Designing a Minibinder for a DUF4258 Protein from Oleispira

A surface that mixes lysines and arginines with exposed aromatic rings poses two chemical problems at once. Charged groups need partners that compensate for the water they lose, while rings need a close-fitting nonpolar cover. The target here, a DUF4258 domain-containing protein from Oleispira, presents such a surface to an 81-residue minibinder. All structures and binding outcomes below are predictions drawn from modeled interfaces, not measurements.

Target sequence: MILLSATRYRLLFLLISVSVSFIAENIQAECRDFDAISAANQKAASFFKKAEVFHPAVIQKIHHPTRKKEVASYIKTGSKRYSIFTLVDHNCKVEFRKRTRQGD

Starting binder: QFPSLSENDRNGVLNLMEDYEEDRMKAIKQGKSGEEVRAALREAGLDNLNYMIDILKSAIKNGASPEDIKKVIKIFIIMLQ

Predicted starting complex, target first:
């Protein structure tokens, strides 16, 4: 009969403790809408020397299963206006998707 | 024209080319001289410099061919002249 030693119980406690730590991190791994919009606008504005936000950003959808938030940012430089689309992950990290120029 | 670029990177390059042509046509319609048009386009290109750099960094990271990278660089240089 191959049953447990005190060493195996200690290893089991360590594994359980590590697993609980991962679960706690997952519970708080979300980029809130306000922070996602702020990060998206900052990325979009960084494309230009003279960037101004001319309209509030919009969260257009949440992608699954990644839960990335697709954000439309509205940036102008001088008289030129752009819609800039980004994906914001749960760490508020921003990935560029697309830029389109609005008509005048 | 850019077979090794990702869709996002190719769309970024195409957006800049369309943007440049629209700026050029508007400047001409406003009655600007040839030199005034060139100066306006150079200023617009410099305003987009960070976007151009971001596209190039993304294309390199995504494994675009040196041939396509060179084509993109040549296009961007024209916009900055």
């Amino acid at each position: 009969m191959i049953l447990l030693s005190a060493t195996r119980y200690r290893l089991l406690f360590l594994l359980i403790s590590v697993s609980v730590s991962f679960i706690a991190e997952n519970i708080q791994a979300e980029c809130r809408d306000f922070d996602a919009i702020s990060a998206a606008n900052q990325k979009a504005a960084s494309f230009f020397k003279k960037a101004e936000v001319f309209h509030p950003a919009v969260i257009q959808k949440i992608h699954h299963p990644t839960r990335k938030k697709e954000v439309a940012s509205y940036i102008k430089t001088g008289s030129k206006r752009y819609s800039i689309f980004t994906l914001v992950d749960h760490n508020c990290k921003v990935e560029f998707r697309k830029r389109t120029r609005q008509g005048d | 024209q850019f077979p090794s670029l990702s869709e996002n990177d190719r769309n970024g390059v195409l957006n800049l080319m369309e943007d440049y042509e629209e700026d050029r046509m508007k400047a001409i319609k406003q009655g600007k001289s040839g030199e005034e048009v060139r100066a306006a386009l150079r200023e617009a290109g410099l305003d987009n410099l960070n976007y151009m750099i971001d596209i190039l960094k993304s294309a390199i990271k995504n494994g675009a061919s040196p041939e396509d990278i060179k084509k993109v660089i040549k296009i961007f240089i024209i916009m900055l002249q």

Along the binder's first helix, N15 hydrogen-bonds to target R99, while D19, E22 and D23 meet a basic patch formed by target K80, R99 and R101. On its second helix, Y51 lies against target F47, F96 and R99, and D54 pairs with target K43. This design is the initial lead, and each variant is made from the current lead and compared with it.

Introduced together, N8→E and D19→F produce a large predicted loss in binding. No reliable pose emerges. Binder D19 had hydrogen-bonded to target Y82 and formed salt bridges with R99 and R101, which phenylalanine cannot do, while N8 only grazed target F96 and R97. The missing carboxylate is a plausible cause, but the two mutations cannot be separated here, and neither is kept.

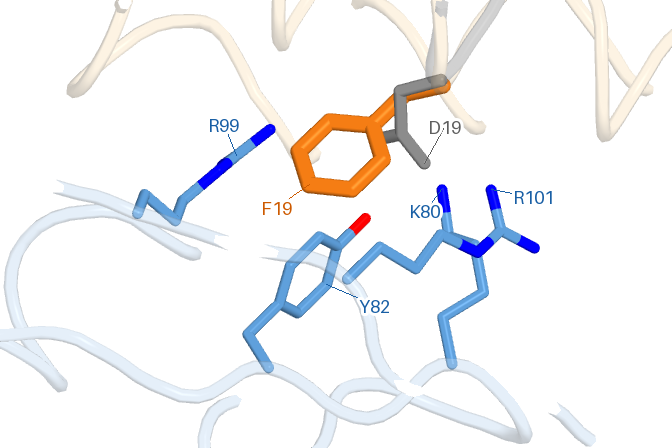
D19→F laid onto the earlier pose near target K80, Y82, R99 and R101, with the old side chain gray, the new one orange and target residues blue. In every panel, a dashed line is a polar contact in that particular model; some don't hold up in repeat predictions, and the text doesn't count them.

Adding N8→L to the binder should make binding much tighter. Where asparagine made only glancing contact, leucine settles against target F96 and R97. A nonpolar side chain probably suits the ring and the hydrocarbon stem of the arginine better than an amide does. Although binder D19 loses its packing against target R101, this variant becomes the current lead.

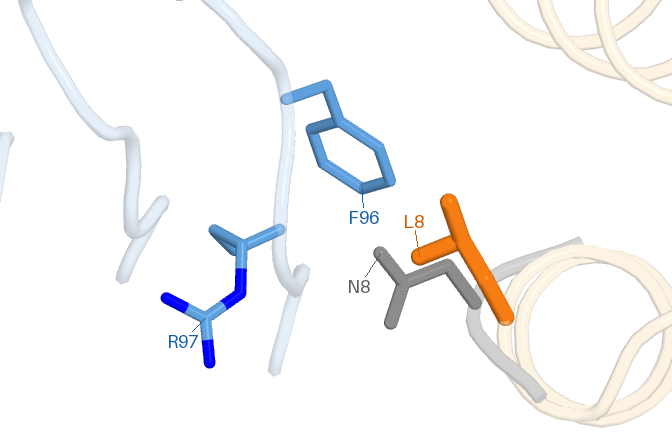
N8→L beside target F96 and R97.

Once L46→M is made, the modeled interaction is undermined. Binder L46, in the second helix, has no persistent target contact, and methionine merely brushes target K49. Elsewhere, binder N15 loses its hydrogen bond to the R99 side chain and D54 its packing against F47, suggesting an indirect effect on how the helices sit. Leucine stays.

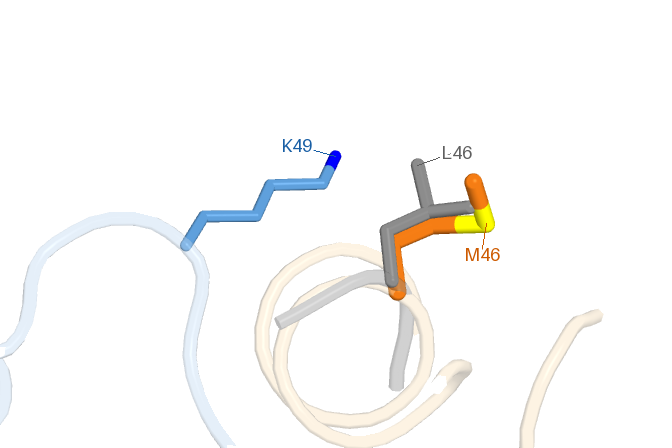
L46→M near target K49.

N62→K is a loser for predicted binding, by a wide margin. Neither residue makes lasting contact with the target from this position in the second helix. The same N15 and D54 contacts disappear as with L46→M, but nothing local explains why. The current lead is unchanged.

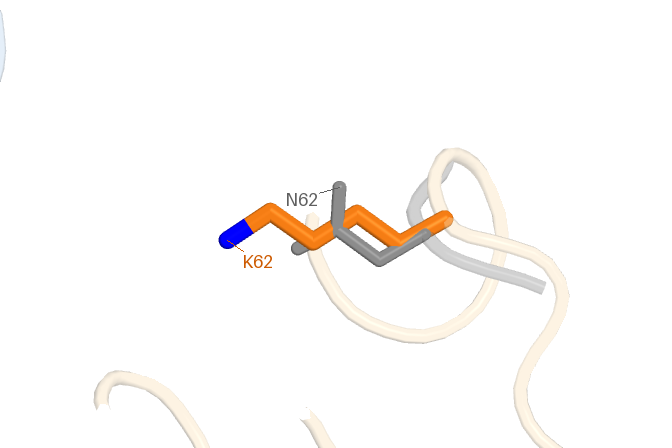
N62→K, with the old binder laid onto the new pose and no target residue close enough to draw.

The pair N48→Q and Y51→F produces a gain in predicted binding. The longer glutamine keeps the hydrogen bond to target R99 and also reaches F48. Phenylalanine retains tyrosine's contacts with target F47, F96 and R99, so these do not require the hydroxyl. Elsewhere, binder L8 loses F96, while binder R42, L49 and I53 approach target R10, F13 and S17, respectively, the first an encounter between like charges. Neither mutation can be credited alone, and both enter the current lead.

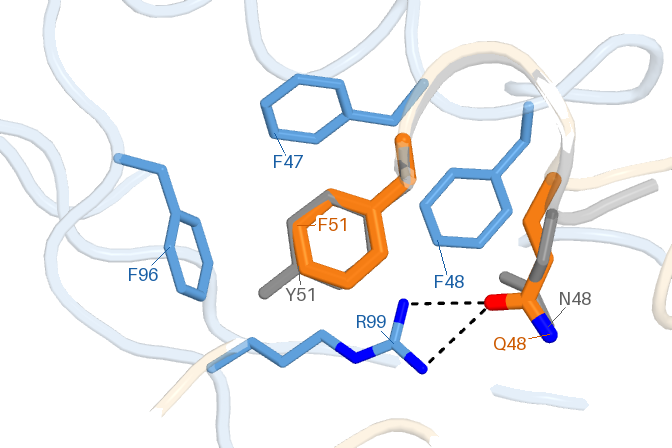
N48→Q and Y51→F among target F47, F48, F96 and R99, with the old binder laid onto the new pose.

Adding N62→K to this new lead should make binding tighter. The lysine now forms a salt bridge with target E95, where asparagine had no steady partner, and the contacts with target R10, F13 and S17 vanish. The same mutation has thus given opposite results in two backgrounds, perhaps because the changes at binder positions 48 and 51 seat the helix so that lysine can reach the glutamate. K62 is carried forward.

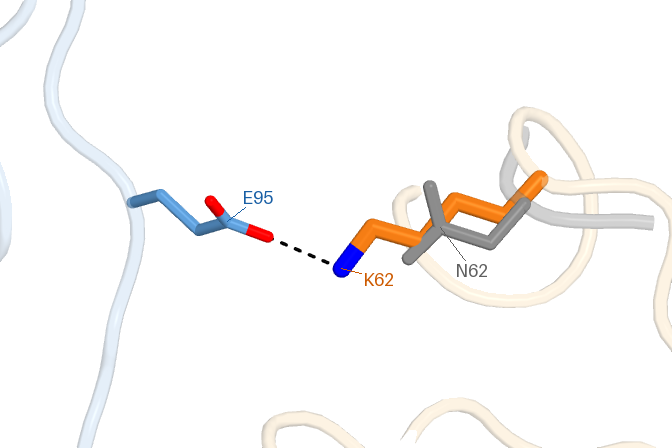
N62→K beside target E95.

With D19→S, the modeled interaction is severely undermined. In the current lead, binder D19 rests against target Y82, hydrogen-bonds to it and forms a salt bridge with R99. Serine hydrogen-bonds to Y82 and R101 but gives up the packing and the salt bridge. A small neutral hydroxyl appears to be a poor substitute for a negative charge among these arginines, and aspartate stays.

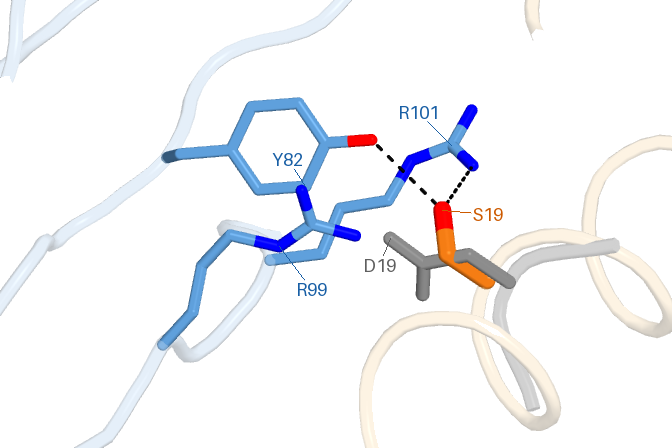
D19→S near target Y82, R99 and R101.

E43→Q is about neutral for predicted binding. The binder's second helix loses a salt bridge to target K50, leaving glutamine in faint contact with K49, and binder D47 loses contacts with the target's F48–K50 loop. These losses cost surprisingly little, possibly because an exposed loop is nearly as well served by water. The current lead keeps E43.

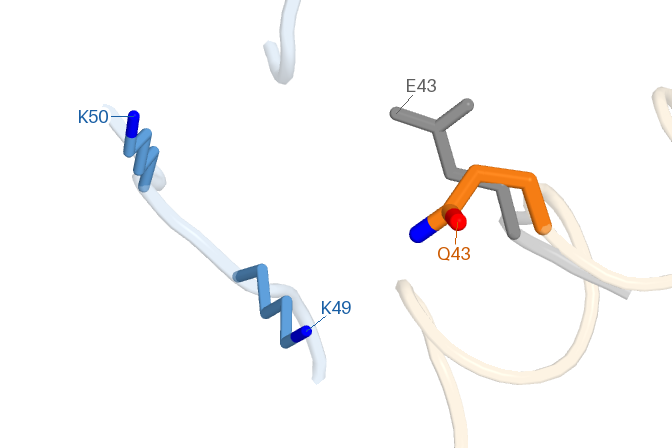
E43→Q near target K49 and K50.

Introduced into the current lead, N11→Q and K26→L produce a predicted loss in binding. Binder N11 had hydrogen-bonded to the backbone of target R97, and K26 had paired with target D104 while lying near the like charge of R101. Neither replacement holds a target contact. Binder D19 regains packing against R101, but L8 loses it against E95. Relief of the repulsion seems not to repay the lost polar bonds, though the blame cannot be divided. Both mutations are dropped.

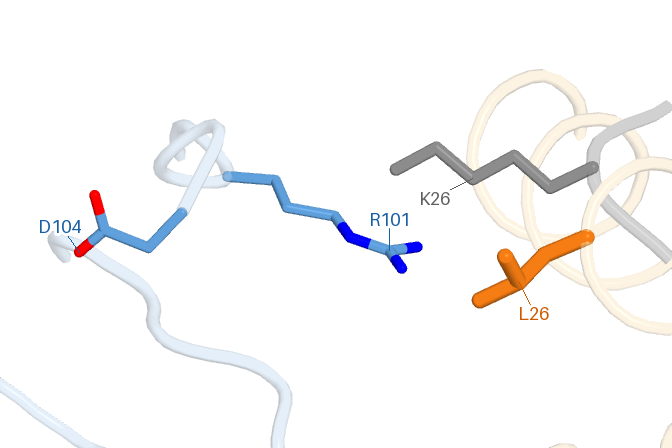
K26→L near target R101 and D104.

Adding D54→E should make binding much weaker. Like aspartate, glutamate forms a salt bridge with target K43 and lies against F47. The losses occur farther away, where binder L8 and K62 release target E95 and N11 releases the R97 backbone. Accommodating the extra methylene may displace the binder enough to break these contacts, so even a charge-preserving mutation can be costly. D54 remains.

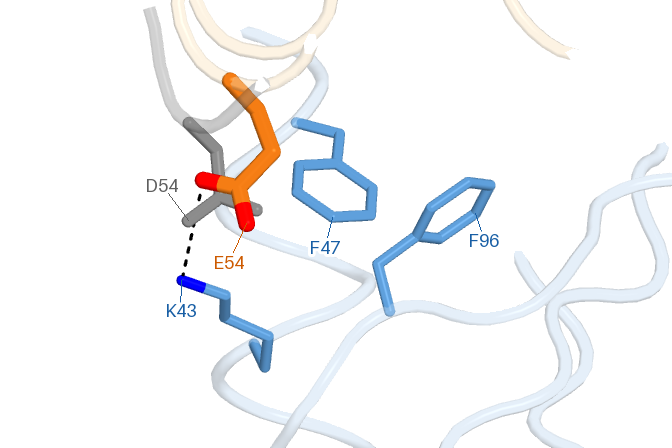
D54→E beside target K43, F47 and F96.

Once N50→D is made, the modeled interaction is essentially preserved. Binder N50 had hydrogen-bonded to the backbone of target S46 and rested against F47. Aspartate only skims both, and binder D47 loses its packing against F48. A negative charge near this basic surface might offset the losses, though no new contact demonstrates it. The current lead retains N50.

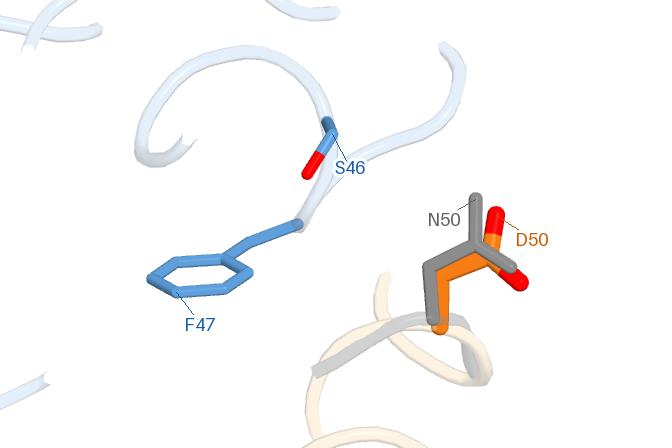
N50→D near target S46 and F47.

D54→A is a heavy loser for predicted binding. Alanine cannot form the salt bridge to target K43 and offers little surface to F47, and the complex can no longer be modeled with confidence. Taken with the glutamate variant, this suggests that the position needs both the charge and the short reach of aspartate, which is kept.

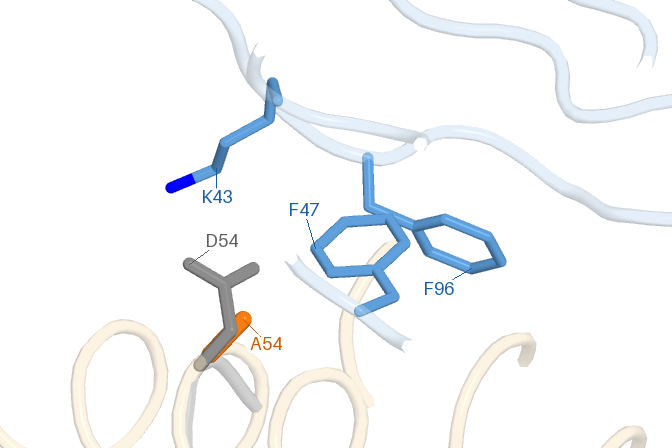
D54→A laid onto the earlier pose near target K43, F47 and F96.

D19→Q produces a predicted loss in binding. Glutamine gives up target Y82 and the salt bridge, instead lying along R99 and hydrogen-bonding to its side chain and backbone. The pose shifts: binder N15 moves its packing from R99 to K98, L16 and D47 gain contacts with R99, and the bonds from binder N11 to R97 and D23 to K80 break. The new contacts may explain why glutamine costs less than serine, but it is not adopted.

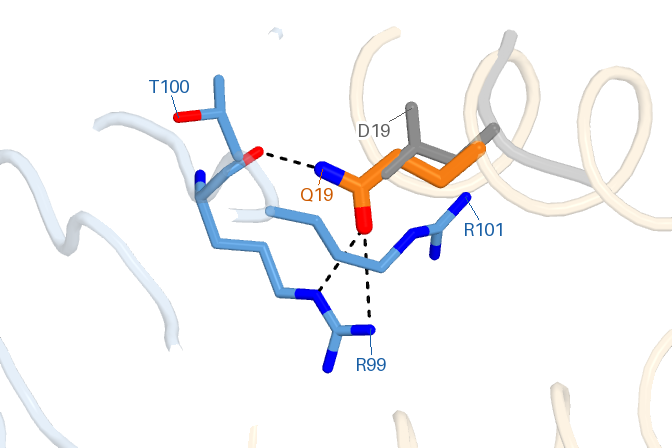
D19→Q near target R99, T100 and R101, with the old binder laid onto the new pose.

Adding N15→K should make binding far weaker. Binder N15 fits against target R99 and hydrogen-bonds to its backbone, whereas the lysine variant yields no trustworthy pose. A long, positive side chain probably both misses that backbone bond and repels the arginine. Asparagine stays.

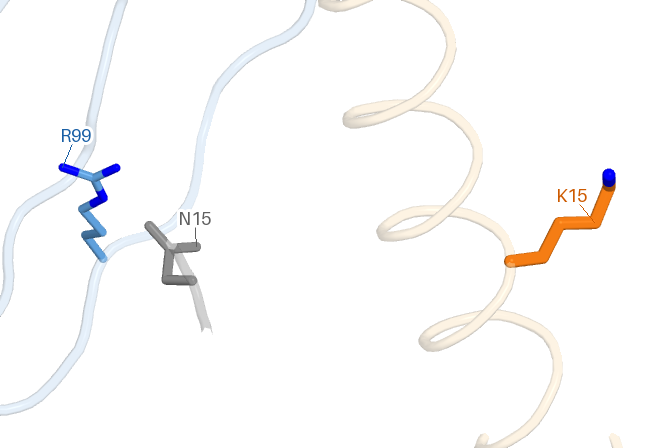
N15→K laid onto the earlier pose beside target R99.

Once F51→I is made, the modeled interaction is greatly undermined. Isoleucine still touches target F47 and F96 but loses R99, and binder N11 loses its bond to the R97 backbone. Tyrosine and phenylalanine both reach the arginine, so a broad aromatic ring seems to matter beyond hydrophobicity alone. The current lead keeps F51.

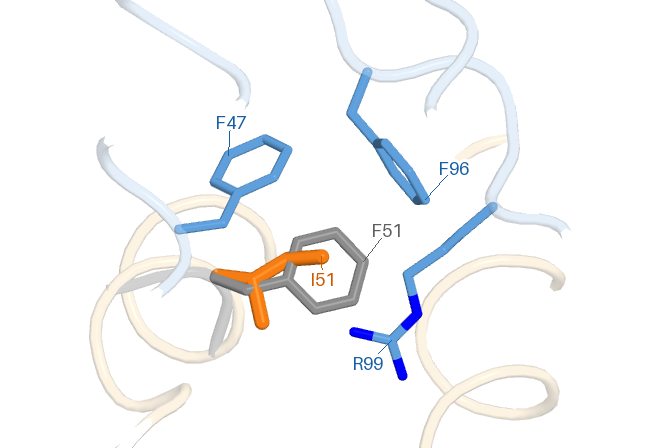
F51→I among target F47, F96 and R99, with the old binder laid onto the new pose.

D19→N is a loser for predicted binding, and the loss is large. Asparagine hydrogen-bonds to the backbone of target R99 but gives up the salt bridge and the contacts with Y82, while binder N11 again releases R97. Because asparagine is so close to aspartate in shape, this is the clearest sign that the charge itself matters. D19 is retained.

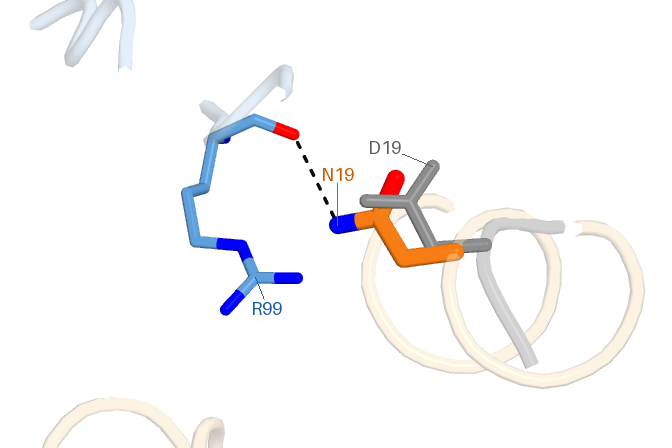
D19→N beside target R99, with the old binder laid onto the new pose.

The best design overall carries N8→L, N48→Q, Y51→F and N62→K. Its interface is modeled with confidence, and it is predicted to bind far better than the starting binder.

Final binder: QFPSLSELDRNGVLNLMEDYEEDRMKAIKQGKSGEEVRAALREAGLDQLNFMIDILKSAIKKGASPEDIKKVIKIFIIMLQ

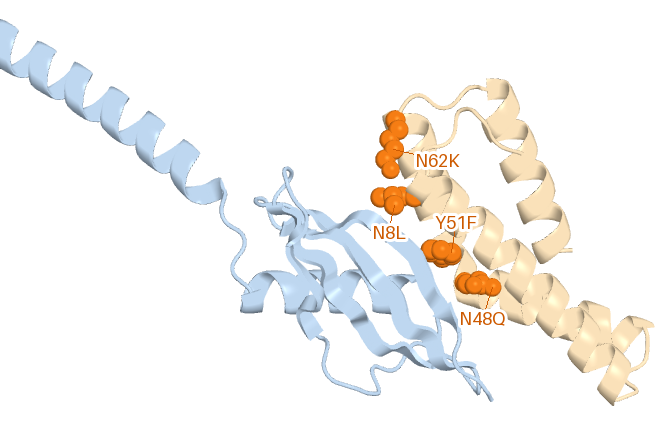
The final complex, with the target pale blue, the binder pale orange and side chains that differ from the start shown as orange spheres.

The predictions favor a binder that meets this target's charges with precisely placed partners and covers its aromatic patch. On the binder's first helix, they favor leucine at 8 against target E95 and R97, asparagine at 15 for the R99 backbone, and aspartate at 19 between Y82 and R99. Binder N11 and K26 are worth keeping, though they were tested only together. On the second helix, they favor an aromatic ring at 51 against target F47, F96 and R99, accompanied by glutamine at 48, and aspartate at 54 for K43. Lysine at 62 helps in the background where it reaches target E95. Binder positions 43 and 50 tolerate the acid–amide exchanges tried. The changes to avoid are a neutral residue at 19, lysine at 15, methionine at 46, isoleucine in place of the ring at 51, and either lengthening or truncating the aspartate at 54.